Reshaping a minibinder against a YCII-related protein

The binder covers a mostly helical face of a bacterial YCII-related domain-containing protein, along with a little neighbouring loop and strand. This surface mixes charged, polar and hydrophobic side chains, and the 81-residue minibinder lays two helices against it.

Target sequence: MTEYLYRIQPTRPEMLSDGGTPRENKIIQAHFDYLEALAADGTVTLAGRTLNADPTAFGIVLLNADEASARSIVDNDPAVVQGVMRAELFPFRTALRGAT

Starting binder: SEEEEELVEFIKRRLQRFLRDYTNMYAKLMAVLAEGGEDEEGREEAKKIVRTQFVIFQAFINNIALAIEDFEEEEEEERRQ

In silico complex, binder last:
Amino acid sequence: MTEYLYRIQPTRPEMLSDGGTPRENKIIQAHFDYLEALAADGTVTLAGRTLNADPTAFGIVLLNADEASARSIVDNDPAVVQGVMRAELFPFRTALRGAT
Amino acid sequence: SEEEEELVEFIKRRLQRFLRDYTNMYAKLMAVLAEGGEDEEGREEAKKIVRTQFVIFQAFINNIALAIEDFEEEEEEERRQ
């Protein structure tokens, strides 16, 4: 089964250092809800972000899906559609998972 | 207005993309069902395909709703100066 890494960054870097506008925050909430729904059926297996506030910050989402599904998931993400974040999609393989 | 034309074009682009994505996922679902709808693995794969499409459809609707809200708020703000 192919995995995909969905990497995401703000289009406005100051969103992280200065805080989001009301519009940005509304869209980020929609973005989170969307990923949460996809996590519930196992399509999203991990979602997270770096905690730095400078422009190198990014988020990642691991997708357990084929290429067409992964592309569709990224292209319909509210954050991407509404221009709050930009996205990259890479074929990916989880090599190790640490003990819990 | 220019903003109205931009909103209509945005909706057209989202609809075209959704229809393409839905067609691809429908074809995948039909293939899974044709190959072995009786085993549990096949049924679980089919359920996941449907659930994923449903989430994407909800996002499609919500994305249009968000764009309409932004348009209406901008129009109201412009009226107030």

Nothing here is measured in a lab: every structure is computed, and every outcome is a prediction about the interface. Each trial makes one or two swaps in the incumbent, the best design so far, and is compared with it. Residues belong to the binder unless identified as the target's.

Q: Lys28, on the first helix, forms a salt bridge with target Asp66, and Ala59, on the second, rests against target Tyr34. What does Lys28Arg + Ala59His do to predicted affinity?

A: It reduces it sharply. Arg28 keeps the salt bridge and His59 still meets the tyrosine. Histidine may be too bulky there, but the contacts show no clear cause, and neither swap can be blamed individually.

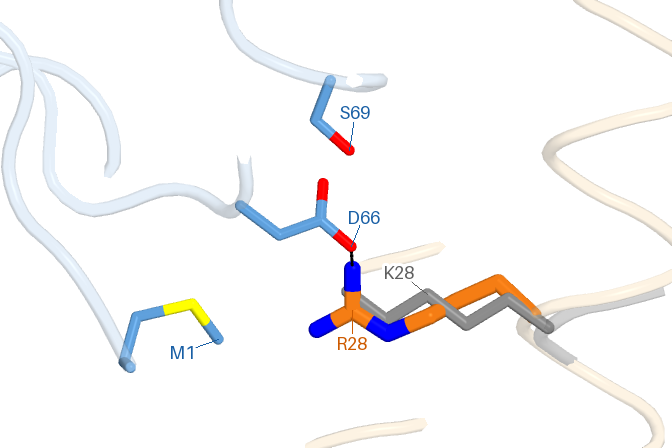
Lys28Arg near target Met1, Asp66 and Ser69, with the old side chain gray, the new one orange and target residues blue. Here and below, any dashes link polar atoms that lie close in one sampled model; the text counts only contacts that most of the models share.

Q: Glu69, on the second helix, pairs with target Lys26. Is modelled binding worse or better with Glu69Lys?

A: Worse. Two positive charges now sit close together, so an attraction has probably become a repulsion. Asp21 also loses its hydrogen bonds to target Ser72 and Asn76.

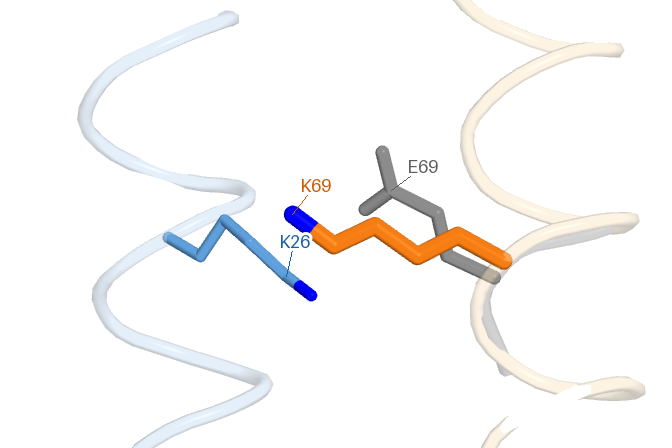
Glu69Lys beside target Lys26.

Q: Arg14, on the first helix, hydrogen-bonds to the backbone of target Asp75 and lies against target Val81. Is Arg14Lys a predicted gain, a loss, or neutral?

A: A loss. Lysine still reaches the valine, but the hydrogen bond goes, as does the salt bridge from Arg17 to target Asp75. Keeping the positive charge does not preserve these contacts.

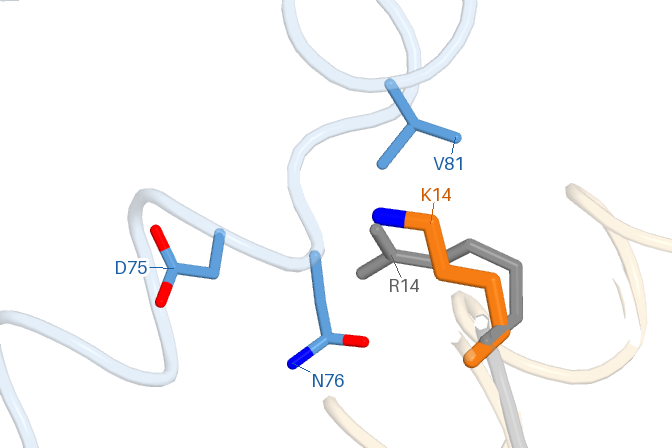
Arg14Lys with target Asp75, Asn76 and Val81.

Q: Phe10, on the first helix, leans on target Val81, and Ile56, on the second, on target Asn76. Does Phe10Tyr + Ile56Gln cost us any predicted binding?

A: Yes, some is lost. Tyr10 only grazes target Val81 and Gln82. Gln56 hydrogen-bonds to target Tyr34 and Asn76 and touches target Ile73, while Asp21 loses its bond to that asparagine. Burying a polar amide may be costly, though the looser fit at position 10 could equally be responsible.

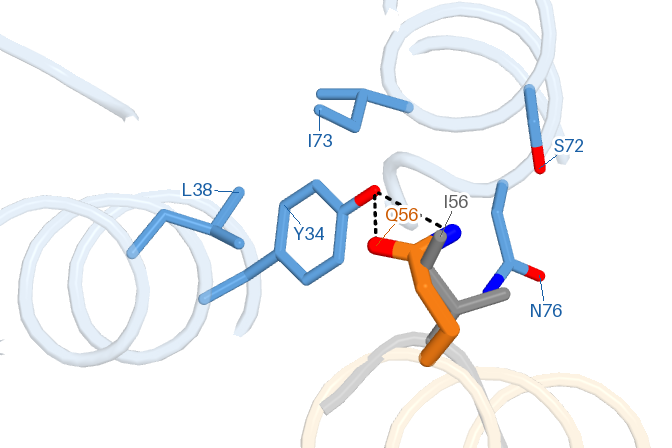
Ile56Gln among target Tyr34, Leu38, Ser72, Ile73 and Asn76.

Q: Lys48, on the second helix, touches target Thr43 and hydrogen-bonds to the backbone of target Asn64, while Ala59 meets target Tyr34. Does Lys48Leu + Ala59Gly weaken modelled binding?

A: Yes, it does. Leu48 trades both contacts for one with target Asp41, and Gly59 hardly reaches the tyrosine. Leucine has no side-chain hydrogen-bond donor, and glycine removes a methyl group and tends to loosen helices, so either could contribute.

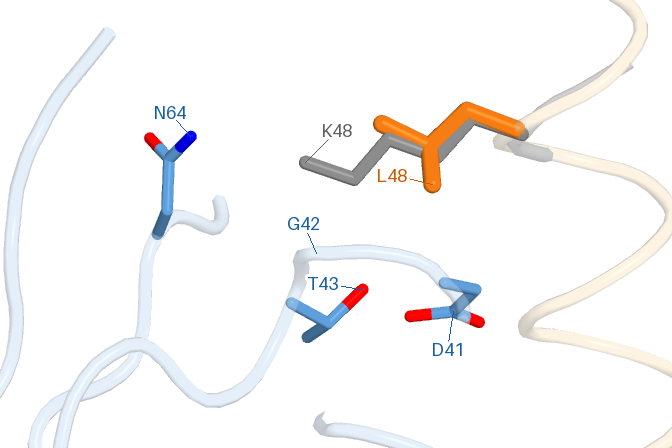
Lys48Leu near target Asp41, Gly42, Thr43 and Asn64.

Q: Phe71, on the second helix, has no lasting contact with the target. Is the Phe71Tyr variant expected to bind more tightly or more loosely than the incumbent?

A: Neither; it comes out about level. Tyrosine also stays clear of the target, so its hydroxyl presumably has nothing to offer the interface.

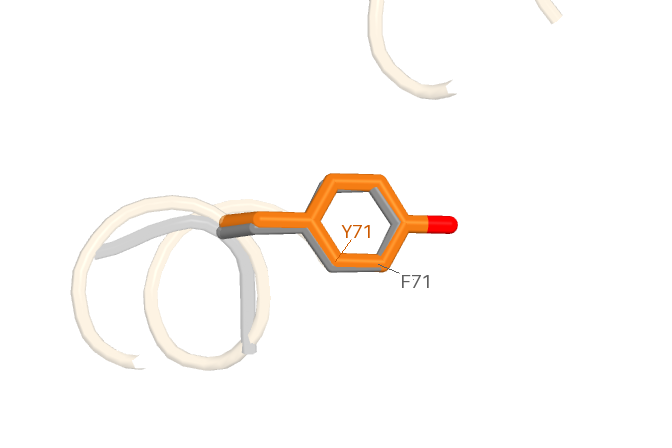
Phe71Tyr, with no target residue near enough to draw.

Q: Val55, on the second helix, nestles against target Tyr34, Ala37 and Leu38, and Ile56 touches target Asn76. What does Val55Ala + Ile56Val do to computed affinity?

A: It leaves it about the same. Ala55 retains only the leucine contact, and Val56 still meets the asparagine. New contacts from Arg51 and Thr52 to target Asp41, and from Ala59 to target Asn76, may make up for the smaller side chains.

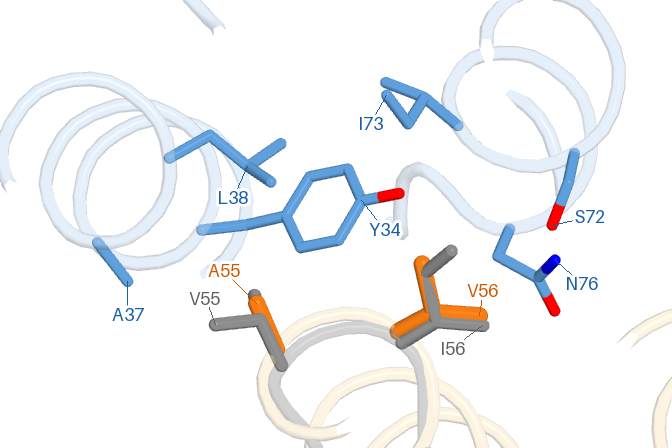
Val55Ala + Ile56Val with target Tyr34, Ala37, Leu38, Ser72, Ile73 and Asn76.

Q: Lys48 reaches target Thr43 and the backbone of target Asn64. Is predicted binding worse or better with Lys48Arg?

A: Neither; it is essentially unchanged. Arginine gives up the backbone bond and hydrogen-bonds to the threonine instead. One long, positive donor seems able to stand in for another.

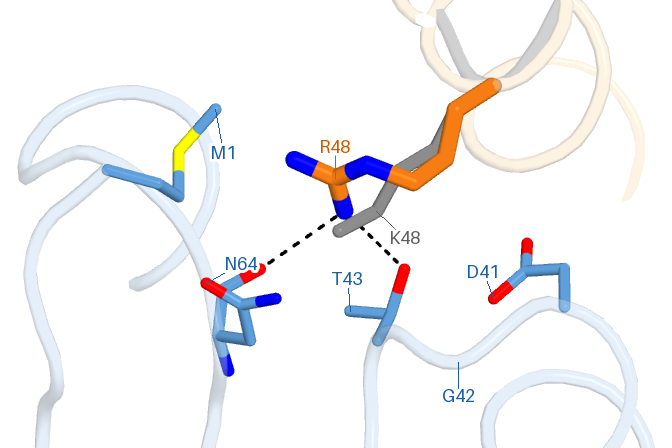
Lys48Arg near target Met1, Asp41, Gly42, Thr43 and Asn64.

Q: Asn63, on the second helix, hydrogen-bonds to the backbone of target Asn76, touches target Val81 and bonds through its own backbone to target Gln82. Should we label Asn63Asp a predicted gain, a loss, or neutral?

A: A large loss, and the binder can no longer be placed reliably on the target. Aspartate has nearly the same shape, but cannot donate a hydrogen bond to a backbone carbonyl. Putting a negative charge there instead is the likely trouble.

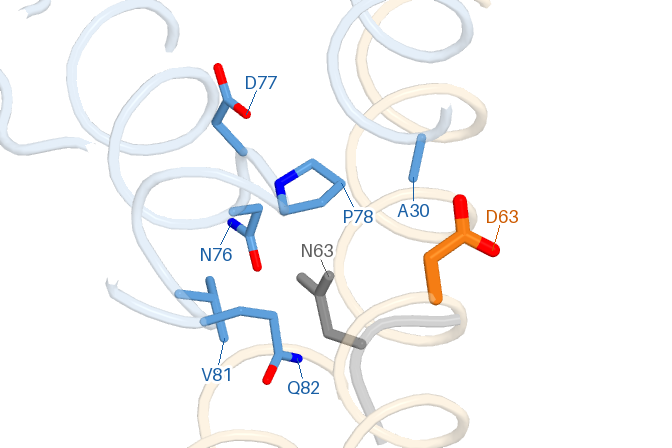
Asn63Asp, laid onto the earlier design's pose, with target Ala30, Asn76, Asp77, Pro78, Val81 and Gln82.

Q: Arg14 contacts target Val81 and the backbone of target Asp75. Does Arg14Glu cost anything in modelled binding?

A: No evident cost; it holds. Yet glutamate merely brushes the valine, the backbone bond is gone, and Arg17 again loses its salt bridge. The contacts do not explain why glutamate is tolerated when lysine is not, and they warn us against calling that bond essential.

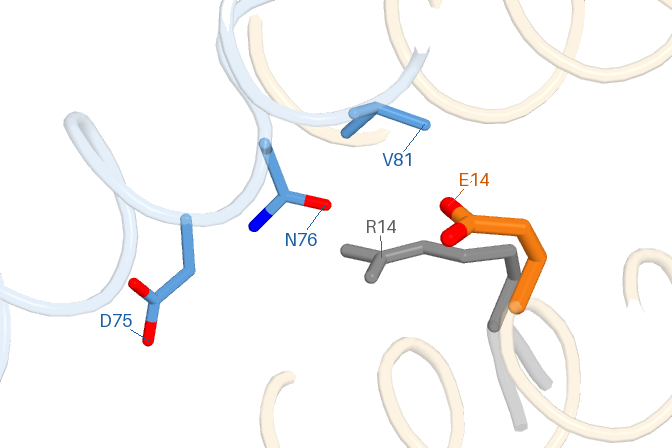
Arg14Glu with target Asp75, Asn76 and Val81.

Q: Ile56 rests on target Asn76 alone. Does Ile56Leu weaken predicted binding?

A: No, it strengthens it, and this variant becomes the incumbent. Leucine touches target Tyr34, Ser72 and Ile73 as well as the asparagine, and Asn63 adds a hydrogen bond to target Gln82. Branching one carbon farther from the backbone probably lets leucine fill this partly hydrophobic hollow better.

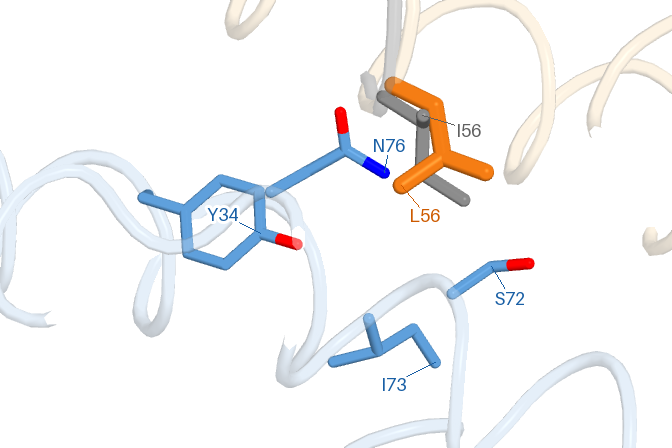
Ile56Leu among target Tyr34, Ser72, Ile73 and Asn76.

Q: On the second helix, Val50 makes no regular target contact, and Asp70 forms a salt bridge with target Arg23. Is Val50Arg + Asp70His predicted to bind more tightly or more loosely than the incumbent?

A: Neither; it does about as well. Arg50 stays off the target, and Leu56 slips away from target Ile73. His70 lies against the target arginine and hydrogen-bonds to it, which may replace the charge pair.

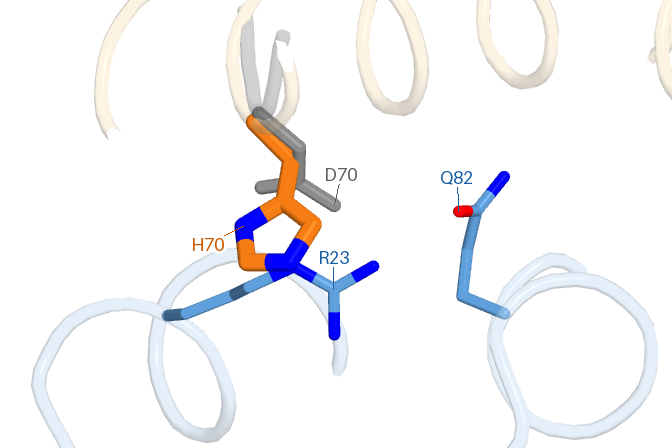
Asp70His with target Arg23 and Gln82.

Q: In this incumbent, Arg14 hydrogen-bonds to target Asp75 and Asn76 and touches target Val81, while Lys28 engages target Asp66 and Ser69. What does Arg14Ile + Lys28Gln do to expected affinity?

A: It lowers it greatly. Ile14 scarcely reaches the valine, and Gln28 offers only a hydrogen bond to target Asp66. Arg17 loses its salt bridge, and Asn63 its added bond to target Gln82. Thinning several polar contacts at once may be too much, but the swaps cannot be separated.

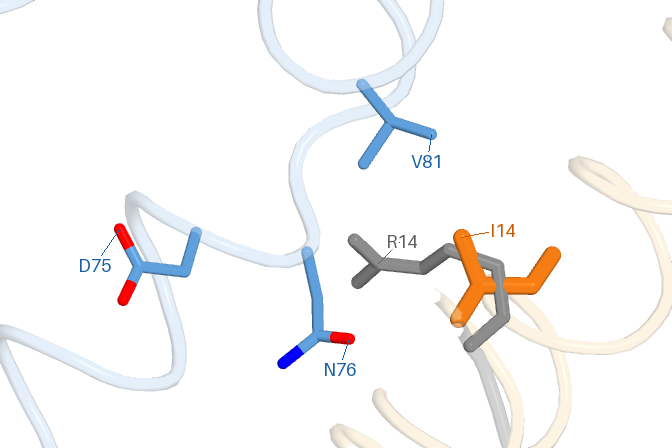
Arg14Ile with target Asp75, Asn76 and Val81.

Q: Ala59 sits against target Tyr34, and Leu66, farther along the second helix, against target Lys26 and Gln82. Is computed binding worse or better with Ala59Ser + Leu66Phe?

A: Neither, to any clear degree. Ser59 keeps the tyrosine contact and bonds to the backbone of target Asn76. Phe66 extends its reach to target Ile27 and Ala30, while Lys48 loses its backbone bond. Both sites appear to have room, but more contacts need not mean a better interface.

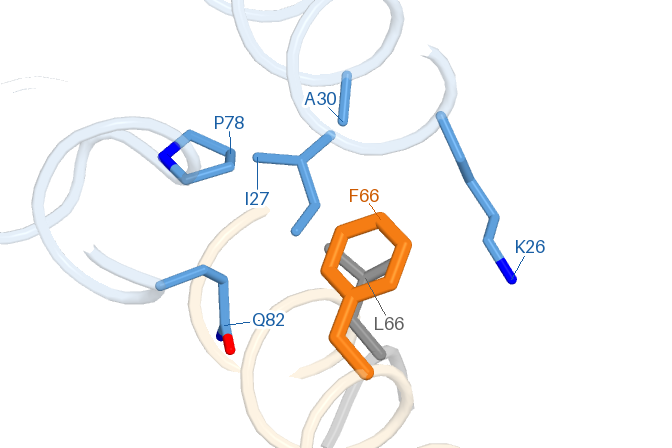
Leu66Phe with target Lys26, Ile27, Ala30, Pro78 and Gln82.

Q: Arg51, on the second helix, only skims target Asp41. Does Arg51His count as a predicted gain, a loss, or neutral?

A: Neutral. Histidine settles against the aspartate and hydrogen-bonds to it. Such a bond may be worth little where water can serve both partners just as well.

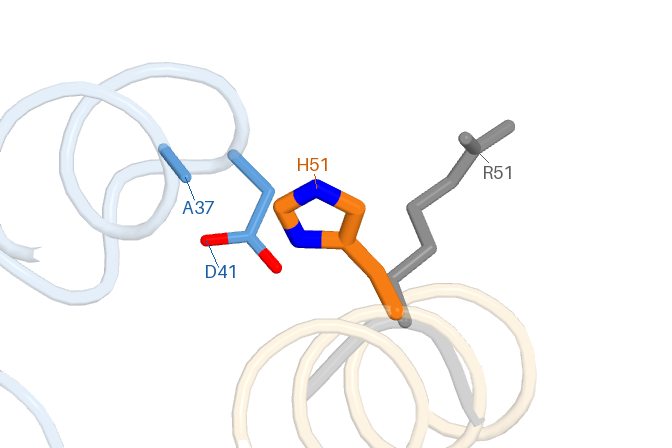
Arg51His with target Ala37 and Asp41.

Q: Lys48 contacts target Thr43 and Asn64, and Asn63 contacts target Asn76, Val81 and Gln82. Does Lys48Glu + Asn63His cost us any predicted binding?

A: Yes, a great deal, and no trustworthy bound arrangement emerges. The result with Asn63Asp makes histidine a suspect, since its ring may not fit where the amide does. However, position 48 also turns negative near target Asp41, so the blame remains unsettled.

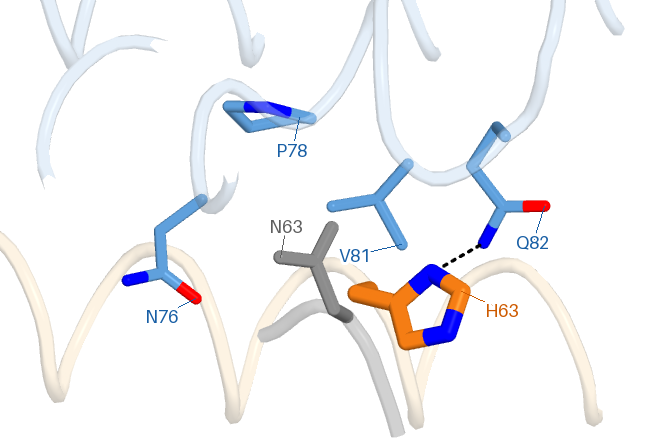
Asn63His with target Asn76, Pro78, Val81 and Gln82.

Q: On the first helix, Arg17 lies against target Asp75 in a salt bridge, and Asn24 has no persistent target contact. Does Arg17Thr + Asn24Gln weaken modelled binding?

A: No, it improves it, and both swaps join Leu56 in the incumbent. Thr17 just brushes target Asp75 and Asn76, and Gln24 just brushes target Ala68 and Ser72. Arg20 takes over the salt bridge, perhaps from a better angle, though neither swap can be credited alone.

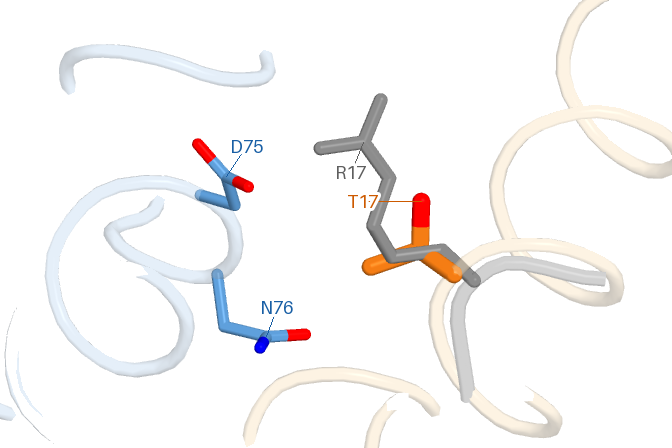
Arg17Thr with target Asp75 and Asn76.

Q: Asp21, on the first helix, touches target Ser72 and hydrogen-bonds to it and to target Asn76. Is Asp21Glu expected to bind more tightly or more loosely than the incumbent?

A: More loosely. Glutamate keeps those contacts, but neighbouring Arg20 loses its salt bridge to target Asp75. The extra carbon may disturb a closely fitted polar network.

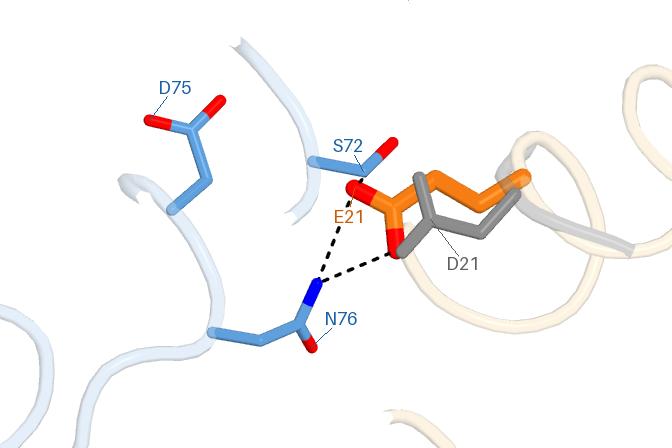
Asp21Glu with target Ser72, Asp75 and Asn76.

Q: Arg43, on the second helix, makes no lasting target contact, and Arg51 still only skims target Asp41. What does Arg43Lys + Arg51His do to predicted affinity?

A: It leaves it much as it is. Lys43 stays away from the target, and His51 again rests on the aspartate and hydrogen-bonds to it. As before, that bond seems to add little.

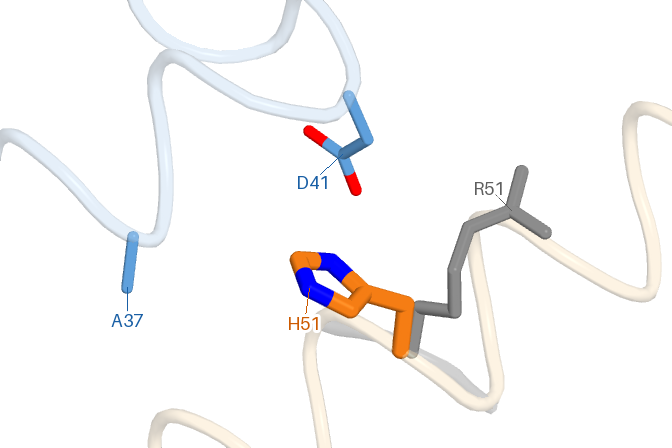
Arg51His beside target Ala37 and Asp41.

The best design overall carries Arg17Thr + Asn24Gln + Ile56Leu. Its interface is modelled with confidence, and it is predicted to bind far better than the starting design.

Final binder: SEEEEELVEFIKRRLQTFLRDYTQMYAKLMAVLAEGGEDEEGREEAKKIVRTQFVLFQAFINNIALAIEDFEEEEEEERRQ

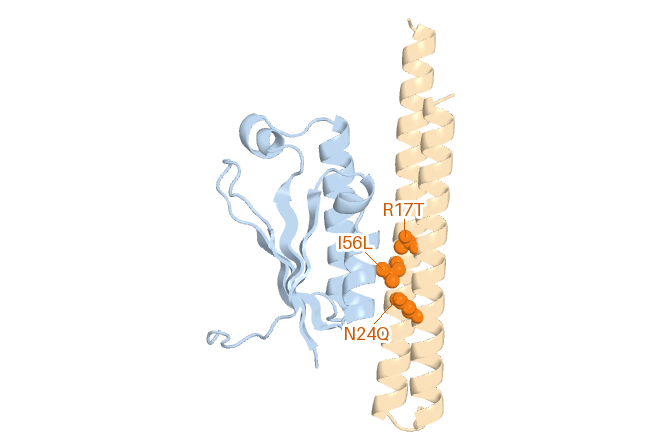
The whole final complex, with the target pale blue, the binder pale orange and the side chains that differ from the start as orange spheres.

What, then, does this target want? The predictions favor an interface built around target Asn76. On the second helix, that means the neutral amide of Asn63 at its backbone, and leucine at position 56 filling the hollow it forms with target Tyr34, Ser72 and Ile73. Val55 and a small residue at 59, alanine or possibly serine, cover the target tyrosine. On the first helix, the favored arrangement has the short acid Asp21 at target Ser72 and Asn76, Phe10 and Arg14 against target Val81, and Thr17 with Gln24, leaving Arg20 to pair with target Asp75.

Around this centre, the predictions favor complementary partners: Glu69 for target Lys26, Lys28 for target Asp66, aspartate or perhaps histidine at 70 for target Arg23, and lysine or arginine at 48 for target Thr43. Positions 43, 50, 51 and 71 show little preference among the residues tried.

They argue against aspartate at 63, lysine at 69 or 14, and glutamate at 21. Histidine at 63 or 59, glycine at 59 and glutamine at 56 are also suspect, although each appears only alongside another swap. Against this target, even a chemically conservative swap deserves a close look at its reach and its hydrogen-bond partners.